# Side-chain swaps in a nanobody against an RNase H-like domain

The target was reverse transcriptase RNase H-like domain-containing protein.

Target sequence: MSSPVLIAPDFEKQFKLAVDASDNGIGAVLLQADEHGVDHPVCYYSKKFDKHQKNYSTIEKETLALILGLQHFDVYLGTTSFPITVYTDHNPLTFLSKMKNKNQRLMRWSLFLQSYNVDIKHIKGEDNVVPDSLSRI

Starting nanobody, numbered sequentially along the chain: QLQLVESGGGLVQPGGSLRLSCEASGFTSGINVEGWYRQAPGKQRELVAFIRDAGNTGYADSVKGRFTISRDNAKNTVYLQMNSLRPEDTAIYYCAAIIFRGGQLYDYWGKGTPVTVSS

Predicted starting complex, target first:
């Protein structure tokens, strides 16, 4: 599969982030829309889970995908004044708001995410192809 | 090994002002975000304000326009300027830092500084 053409980041425009997790890792793609509203990749990221992370639940793995994606792309996402549109299979904010008091890891994740202005958009896994593919390498 | 020490808390009348300081010492490399949290009796700890390593700041709705967070990198110190204080701002205020290192998040907390707003 050939790589799509990357675009240069425009710090005057909103960034979007698509993330997904598999049993073995996470994938993320940073996106921006062109003048016609079509999203183009700015940068890709993937990372394998360590042994402890492989044993996380599905929703914890998806939440970790968002956390790792945000941190990796922080040079773009940490300075923006725009909300960050996040495409993901599950809503990590709902999970963390309900479960954060259960242990220190979930509290830490909730604290980290509170520092970002994210707007979660649910997308089915079948439509989240690039991050899903990145999560499996 | 990162240590955070708060100061500047105390008793103040409604409408008054306080400035909280959070000095970081030890291993300060890699701090992703620093912030102030507060916990009133019987309530959960809540975010008050944050400042990111890139400089972006944010505030809880209940304090917007009254509180200002800032950072002096030369002193490794984060400040929370609290103006127009109200009795509902009464809480223990905690400084926190989040470090991302080696694919892991680490959280560090100060011991807290009490703020009481009452006549």
């Amino acid at each position: 599969m050939s790589s799509p053409v990357l675009i240069a980041p425009d710090f005057e425009k909103q960034f979007k982030l698509a993330v997904d997790a598999s049993d073995n890792g996470i994938g993320a793609v940073l996106l921006q829309a062109d003048e016609h509203g079509v999203d183009h990749p700015v940068c890709y990221y993937s990372k394998k889970f360590d042994k402890h992370q492989k044993n996380y639940s599905t929703i914890e793995k998806e939440t970790l995908a968002l956390i790792l994606g945000l941190q990796h792309f922080d040079v773009y996402l940490g300075t923006t004044s725009f909300p960050i549109t996040v495409y993901t299979d599950h809503n990590p904010l709902t999970f963390l708001s309900k479960m954060k008091n259960k242990n220190q890891r979930l509290m830490r994740w909730s604290l980290f995410l509170q520092s970002y202005n994210v707007d979660i958009k649910h997308i089915k896994g079948e439509d989240n192809v690039v991050p899903d593919s990145l999560s499996r390498i | 090994q990162l240590q955070l020490v708060e100061s500047g808390g105390g008793l103040v009348q409604p409408g008054g002002s306080l400035r909280l300081s959070c000095e970081a010492s030890g291993f300060t490399s890699g701090i992703n975000v620093e912030g102030w949290y507060r916990q009133a009796p019987g309530k959960q700890r809540e975010l008050v304000a944050f400042i990111r390593d890139a400089g972006n700041t944010g505030y809880a709705d209940s304090v917007k326009g009254r509180f200002t967070i800032s950072r002096d990198n030369a002193k490794n110190t984060v400040y929370l300027q609290m103006n127009s204080l109200r009795p509902e701002d009464t809480a223990i205020y905690y400084c926190a830092a989040i470090i991302f290192r080696g694919g892991q998040l680490y959280d560090y907390w100060g011991k807290g500084t009490p703020v009481t707003v009452s006549s």

Every structure described here, and every gain, loss or lack of change in binding, was computed rather than measured.

Trial 1. For the p.Leu105Trp variant, predicted binding strength shrank sharply against the starting design, the first parent. In the binder's CDR3 loop, Leu105 had rested against target Ile67, Arg108, Trp109 and Phe112, with its backbone hydrogen-bonded to that arginine. The tryptophan variant could not be placed reliably on the target, so its contacts were unknown. The double ring was probably too large for the site.

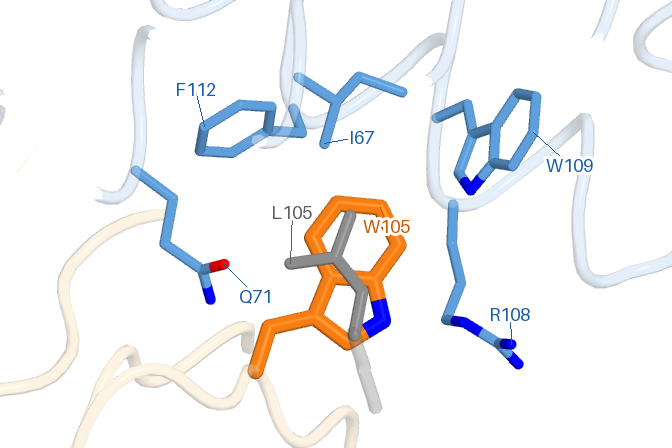
The p.Leu105Trp swap near target Ile67, Arg108, Trp109 and Phe112, with the old side chain gray, the new one orange and target residues blue. Here and below, any dashes link polar atoms that lie close in one sampled model; the text goes by what most predictions agree on, which may be fewer bonds.

Trial 2. When p.Phe100Val was introduced, the prediction was much tighter binding. Phe100, in CDR3, had lain against target Leu68 and Gln71, whereas valine met Gln71 and Phe112. Binder Val33 also gained contact with target Leu111 and Phe112, although binder Leu105 stopped packing against Arg108 and Phe112. A smaller hydrophobic side chain may have let the binder settle better against the target helices. This variant became the parent.

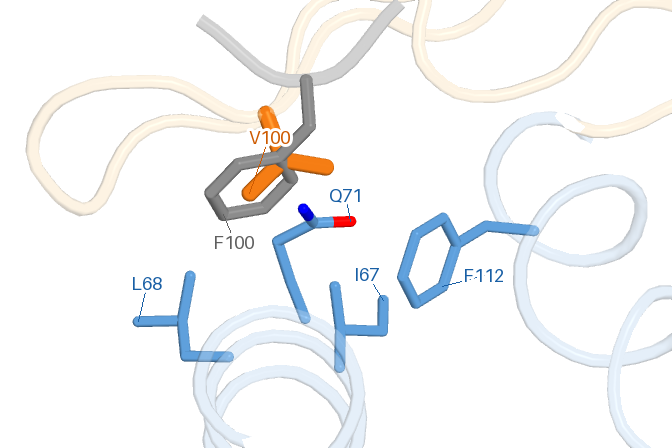
The p.Phe100Val swap with target Ile67, Leu68, Gln71 and Phe112.

Trial 3. With p.Asn56Arg in place, the binder was predicted to hold the target more tightly. In CDR2, Asn56 had made a hydrogen bond to the backbone of target Gly78. Arginine kept it and also reached the backbone of target Ser115. Its length and several hydrogen-bond donors plausibly suited it to bridging the two, outweighing hydrogen bonds lost elsewhere. The swap was carried forward with Val100.

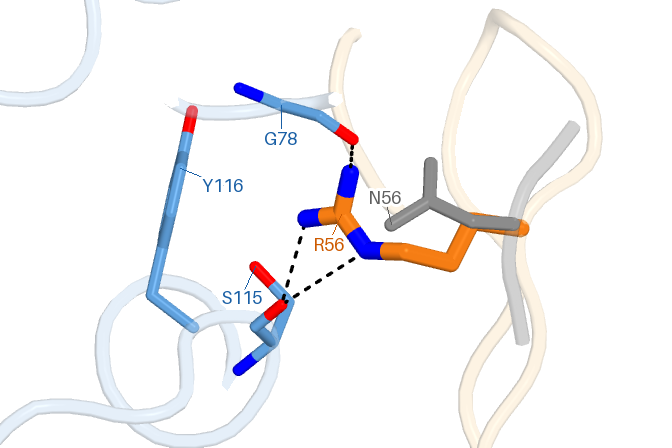
The p.Asn56Arg swap with target Gly78, Ser115 and Tyr116.

Trial 4. Predicted affinity after p.Leu105Met stood below that of the parent. Methionine touched target Ile67 and Trp109, just as leucine had, but binder Ile98 lost its contact with that tryptophan. A longer, more flexible chain may have cost more to hold still while reaching no new partner. Leucine stayed.

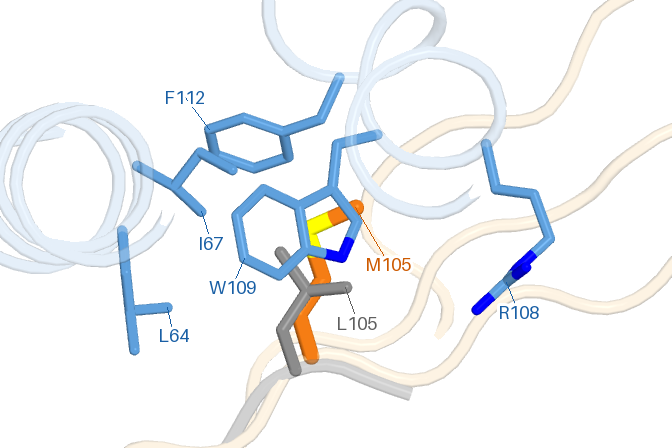
The p.Leu105Met swap with target Leu64, Ile67 and Trp109.

Trial 5. With p.Ala97Ile, the design ranked alongside the parent in predicted binding. Alanine at this CDR3 position had only grazed target Leu111, and isoleucine did no more, while binder Ile98 slipped away from target Trp109. The added hydrophobic bulk apparently found nothing useful to cover, and the parent was kept.

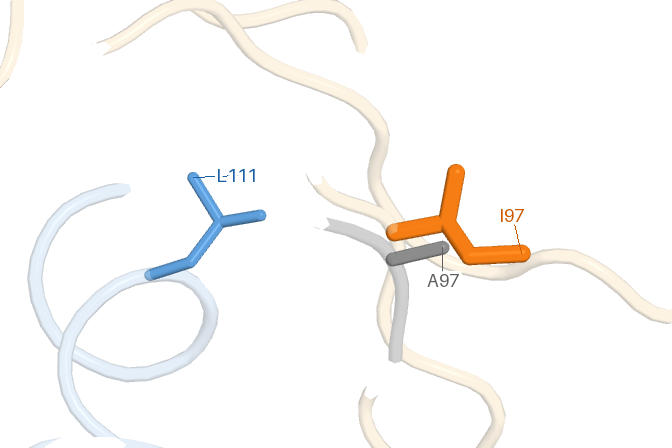
The p.Ala97Ile swap with target Leu111.

Trial 6. For the p.Ala96Ile variant, the computed strength of binding fell. Ala96, at the base of CDR3, had scarcely reached target Leu111, and isoleucine did pack against it. However, binder Val33 lost its own contact with Leu111, and binder Tyr37 lost its hydrogen bonds to target Ser110 and the Leu111 backbone. New packing appeared elsewhere, but it seemingly could not repay the disruption, and alanine was retained.

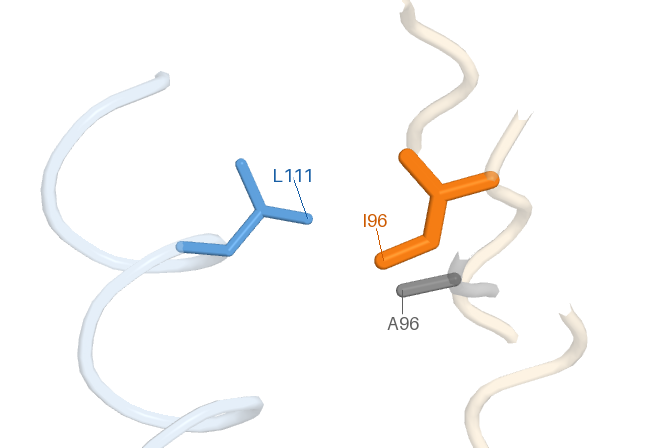
The p.Ala96Ile swap with target Leu111.

Trial 7. Introducing p.Val100Phe gave much looser predicted binding. The ring lay against target Ile67, Leu68 and Gln71 but gave up valine's contact with Phe112. Binder Ile98 also parted from target Trp109, and the binder's own Trp109, a framework residue, parted from target Arg108. This reversal of trial 2 suggested that the preference for a compact side chain held with Arg56 present too. Valine stayed.

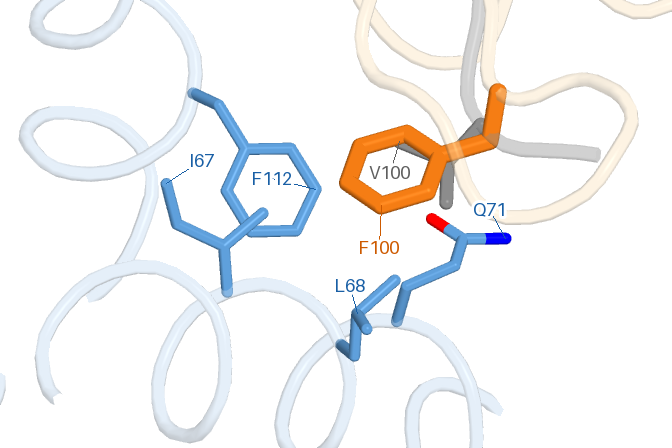
The p.Val100Phe swap with target Ile67, Leu68, Gln71 and Phe112.

Trial 8. Once p.Phe50Leu was made, the binder was expected to bind about as before. Phe50, in CDR2, had leaned on target Gln114 and Ser115. Leucine preserved both contacts and added target Leu111. An aromatic ring therefore seemed unnecessary here, since another sizeable hydrophobic group could cover the same surface. With no clear gain, the swap was not carried forward.

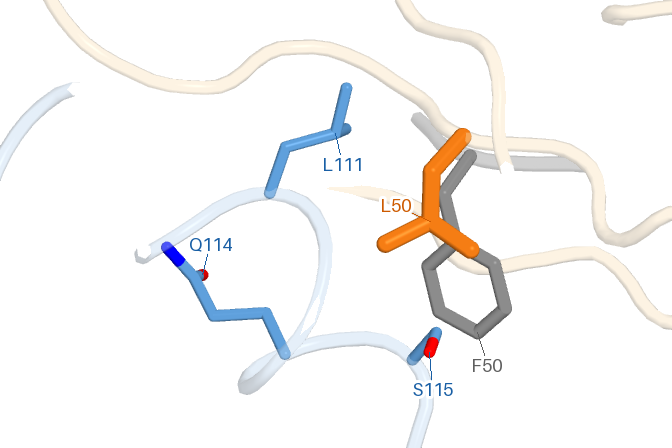
The p.Phe50Leu swap with target Leu111, Gln114 and Ser115.

Trial 9. Modelled affinity after p.Ala97Leu stood far below that of the parent. Alanine's marginal touch on target Leu111 gave way to no lasting target contact, and binder Trp109 lost its packing against target Arg108. These small changes did not explain so large a drop. Because isoleucine had been tolerated, the cause may have been leucine's shape and its effect on the loop. The swap was dropped.

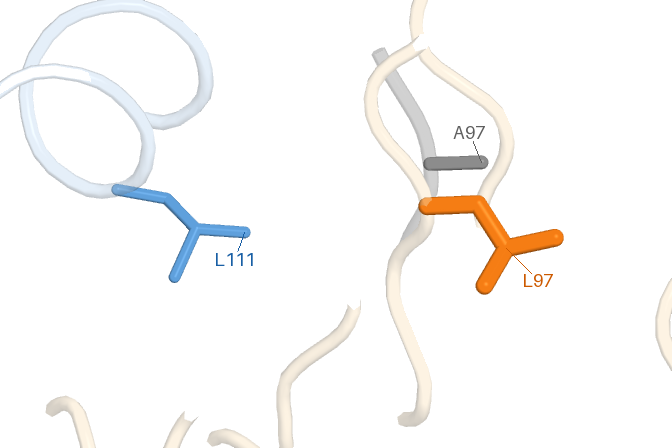
The p.Ala97Leu swap with target Leu111.

Trial 10. With p.Asp107Tyr, the design was predicted to rank far below the parent as a binder. Asp107, in CDR3, had both packed against target Arg108 and formed a salt bridge with it. Tyrosine kept the packing but, being neutral, could not pair with the charge. In the binder framework, Tyr37 lost its hydrogen bonds and Leu47 left target Gln114. The salt bridge may thus have helped to seat the wider interface, and aspartate remained.

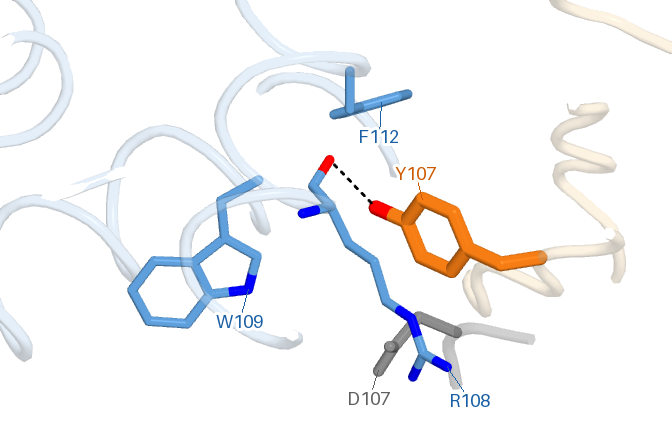
The p.Asp107Tyr swap with target Arg108, Trp109 and Phe112.

Trial 11. For the p.Arg52Val variant, predicted binding strength dropped steeply. Arg52, in CDR2, had formed a salt bridge with target Asp74 while hydrogen-bonding to and packing against Ser115 and Tyr116. Valine, short and nonpolar, retained only the packing against Ser115. New contacts from binder Asn32 and Val33 apparently could not replace that polar network, so arginine was kept.

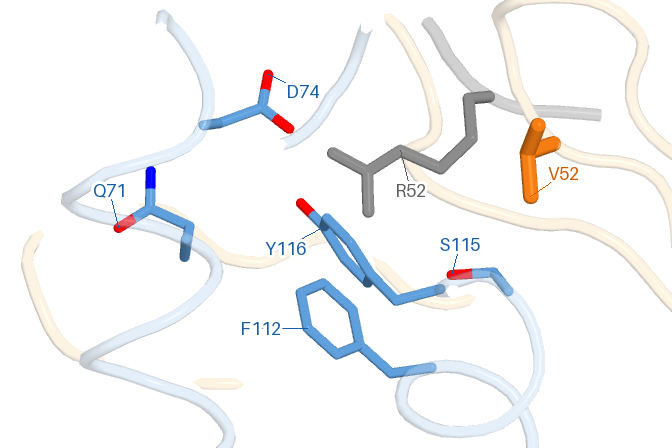
The p.Arg52Val swap with target Asp74, Ser115 and Tyr116.

Trial 12. When p.Arg52Ile was introduced, the modelled result was far looser binding. No dependable arrangement of the complex emerged, so nothing could be said of isoleucine's contacts. Like valine, it had neither the charge to pair with target Asp74 nor side-chain donors for Ser115 and Tyr116, which probably accounted for the loss. The parent was unchanged.

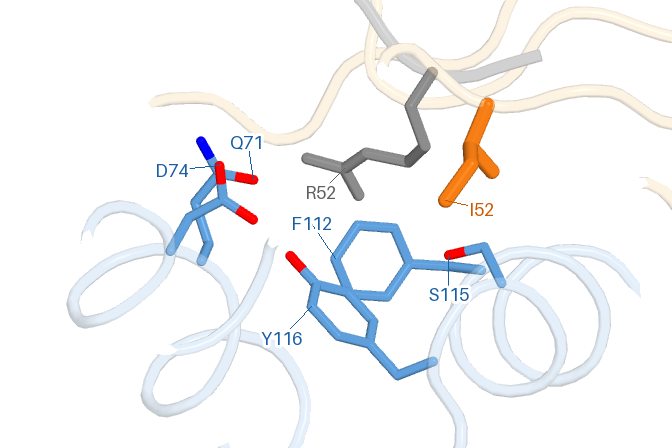
The p.Arg52Ile swap with target Asp74, Ser115 and Tyr116.

Trial 13. With p.Phe50Thr in place, the binder was predicted to hold the target more loosely. Threonine touched target Leu111 but gave up phenylalanine's contacts with Gln114 and Ser115, both of which leucine had preserved. Binder Leu47 gained target Leu111, while binder Ile98 lost target Trp109. Threonine was probably too small or too polar to cover this patch, and phenylalanine stayed.

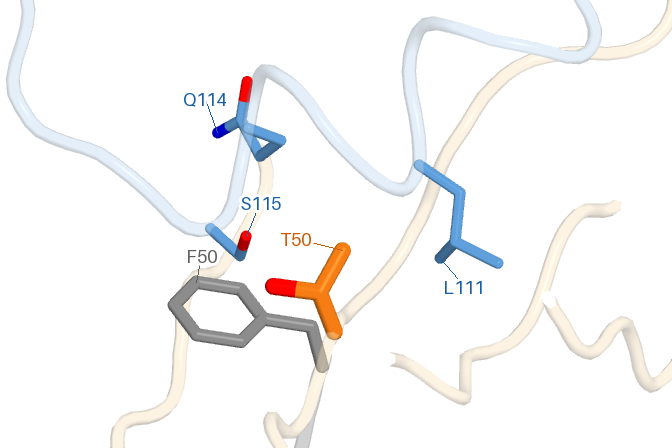
The p.Phe50Thr swap with target Leu111, Gln114 and Ser115.

Trial 14. Computed affinity after p.Gln104Ser stood roughly level with that of the parent. In the binder's CDR3, Gln104 had hydrogen-bonded to target Asp50, and the shorter serine bonded to target Gln53 instead. One polar contact seemed to stand in for the other. Binder Trp109 also left target Arg108, a sign that this loss alone was unlikely to explain trial 9. Glutamine was retained.

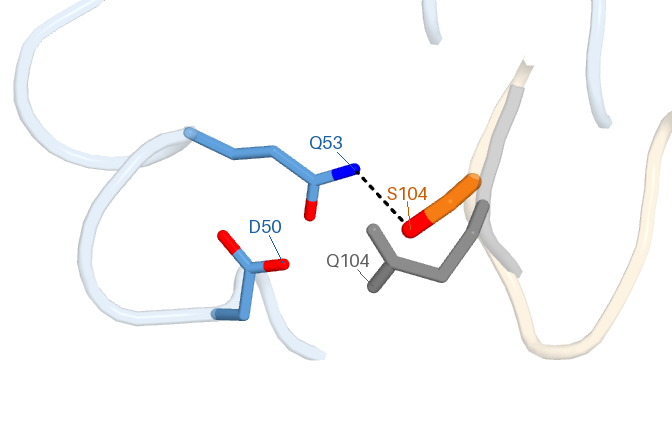
The p.Gln104Ser swap with target Asp50 and Gln53.

Trial 15. With p.Leu105Val, the design ranked above the parent in predicted binding. Valine met the same target residues as leucine, Ile67 and Trp109, and binder Ile98 lost its contact with the latter, so the contacts alone did not explain the gain. Taken with the tryptophan and methionine results, it suggested that a short side chain with little freedom to rotate fitted most easily. This variant became the parent, keeping Arg56 and Val100.

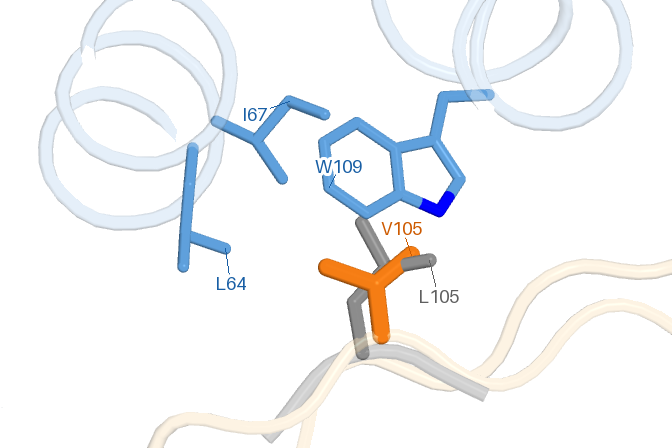
The p.Leu105Val swap with target Leu64, Ile67 and Trp109.

Trial 16. For the p.Val100Asn variant, the expected strength of binding shrank greatly. Asparagine kept valine's contacts with target Gln71 and Phe112 and even added a hydrogen bond to Gln71, but binder Val105 lost touch with target Ile67. Burying an amide means stripping water from it, and in these largely hydrophobic surroundings the new bond probably did not cover that cost. Valine was kept.

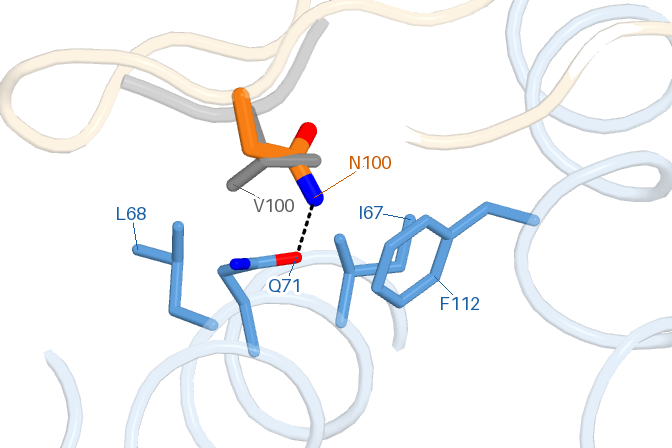
The p.Val100Asn swap with target Ile67, Leu68, Gln71 and Phe112.

Trial 17. Introducing p.Gly102Asp left predicted binding about steady. Gly102, in CDR3, had only brushed target Lys47, and aspartate did the same, forming no salt bridge despite the opposite charges. Binder Tyr37 gained a hydrogen bond to target Gln114 without evident benefit. The position probably lay too near the edge of the interface for the charge to matter, and the swap was not adopted.

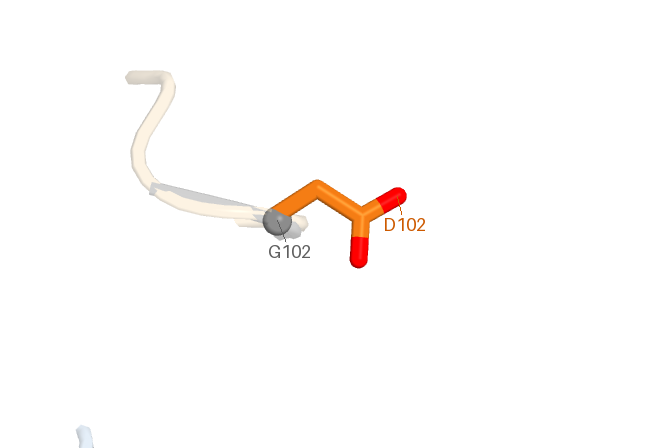
The p.Gly102Asp swap, with no target residue near enough to be drawn.

Trial 18. Once p.Arg52Asp was made, the binder was predicted to bind more loosely. Aspartate still touched target Ser115 but lost the salt bridge to Asp74 and the hydrogen bonds to Ser115 and Tyr116. Binder Tyr37 also lost its hydrogen bonds, while binder Asn32 gained contacts with target Gln71 and Phe112. Losing arginine's network was again the likely cause, though the contacts did not clearly show why aspartate cost less than valine or isoleucine. The parent stood.

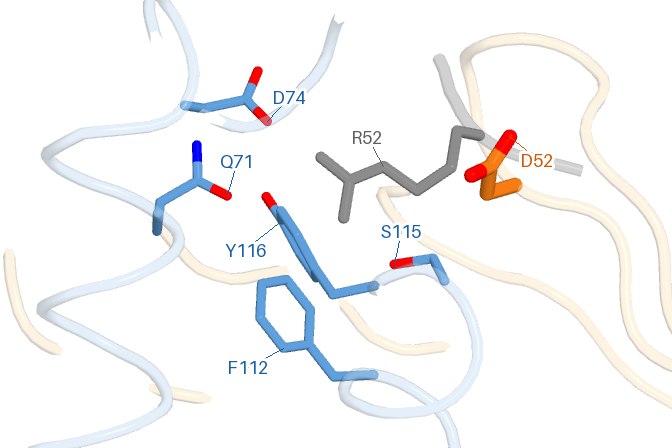
The p.Arg52Asp swap with target Asp74, Ser115 and Tyr116.

The best design overall was p.Asn56Arg + p.Phe100Val + p.Leu105Val, from trial 15. Its predicted binding was far better than that of the starting nanobody, and its interface was modelled with confidence.

Final sequence: QLQLVESGGGLVQPGGSLRLSCEASGFTSGINVEGWYRQAPGKQRELVAFIRDAGRTGYADSVKGRFTISRDNAKNTVYLQMNSLRPEDTAIYYCAAIIVRGGQVYDYWGKGTPVTVSS

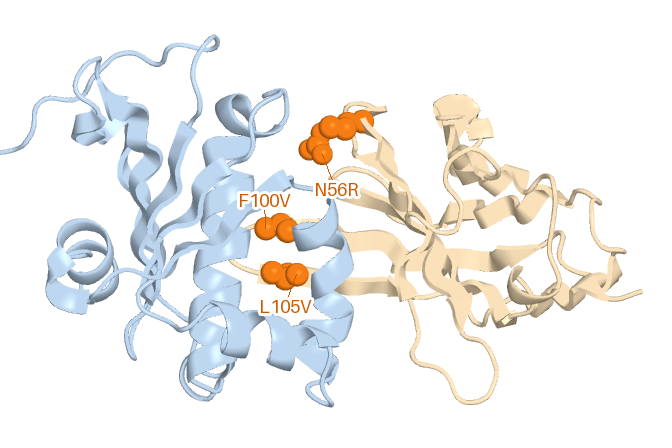
The whole final complex, with the target pale blue, the binder pale orange and the side chains that differ from the start as orange spheres.

Against this target, the predictions favored a closely fitting hydrophobic center supported by charged contacts. Binder positions 100 and 105 did best with compact, nonpolar valines, the first against target Gln71 and Phe112 and the second against target Ile67 and Trp109. Binder position 50 favored a larger hydrophobic residue, phenylalanine or leucine, over target Ser115. Binder Val33, Tyr37 and Ile98 covered target Leu111 in the final model, but they were never swapped, so their preferences remained untested.

Among the binder's polar contacts, the predictions favored arginine at 52 for target Asp74, Ser115 and Tyr116, aspartate at 107 for target Arg108, and arginine at 56 for the target backbone at Gly78 and Ser115. They were indifferent to isoleucine at binder position 97, aspartate at 102 and serine at 104. They argued against removing either salt bridge, and against large rings at 100 or 105, methionine at 105, asparagine at 100, threonine at 50, isoleucine at 96 and leucine at 97. Overall, they favored side chains that matched the local shape and charge over those that simply added bulk.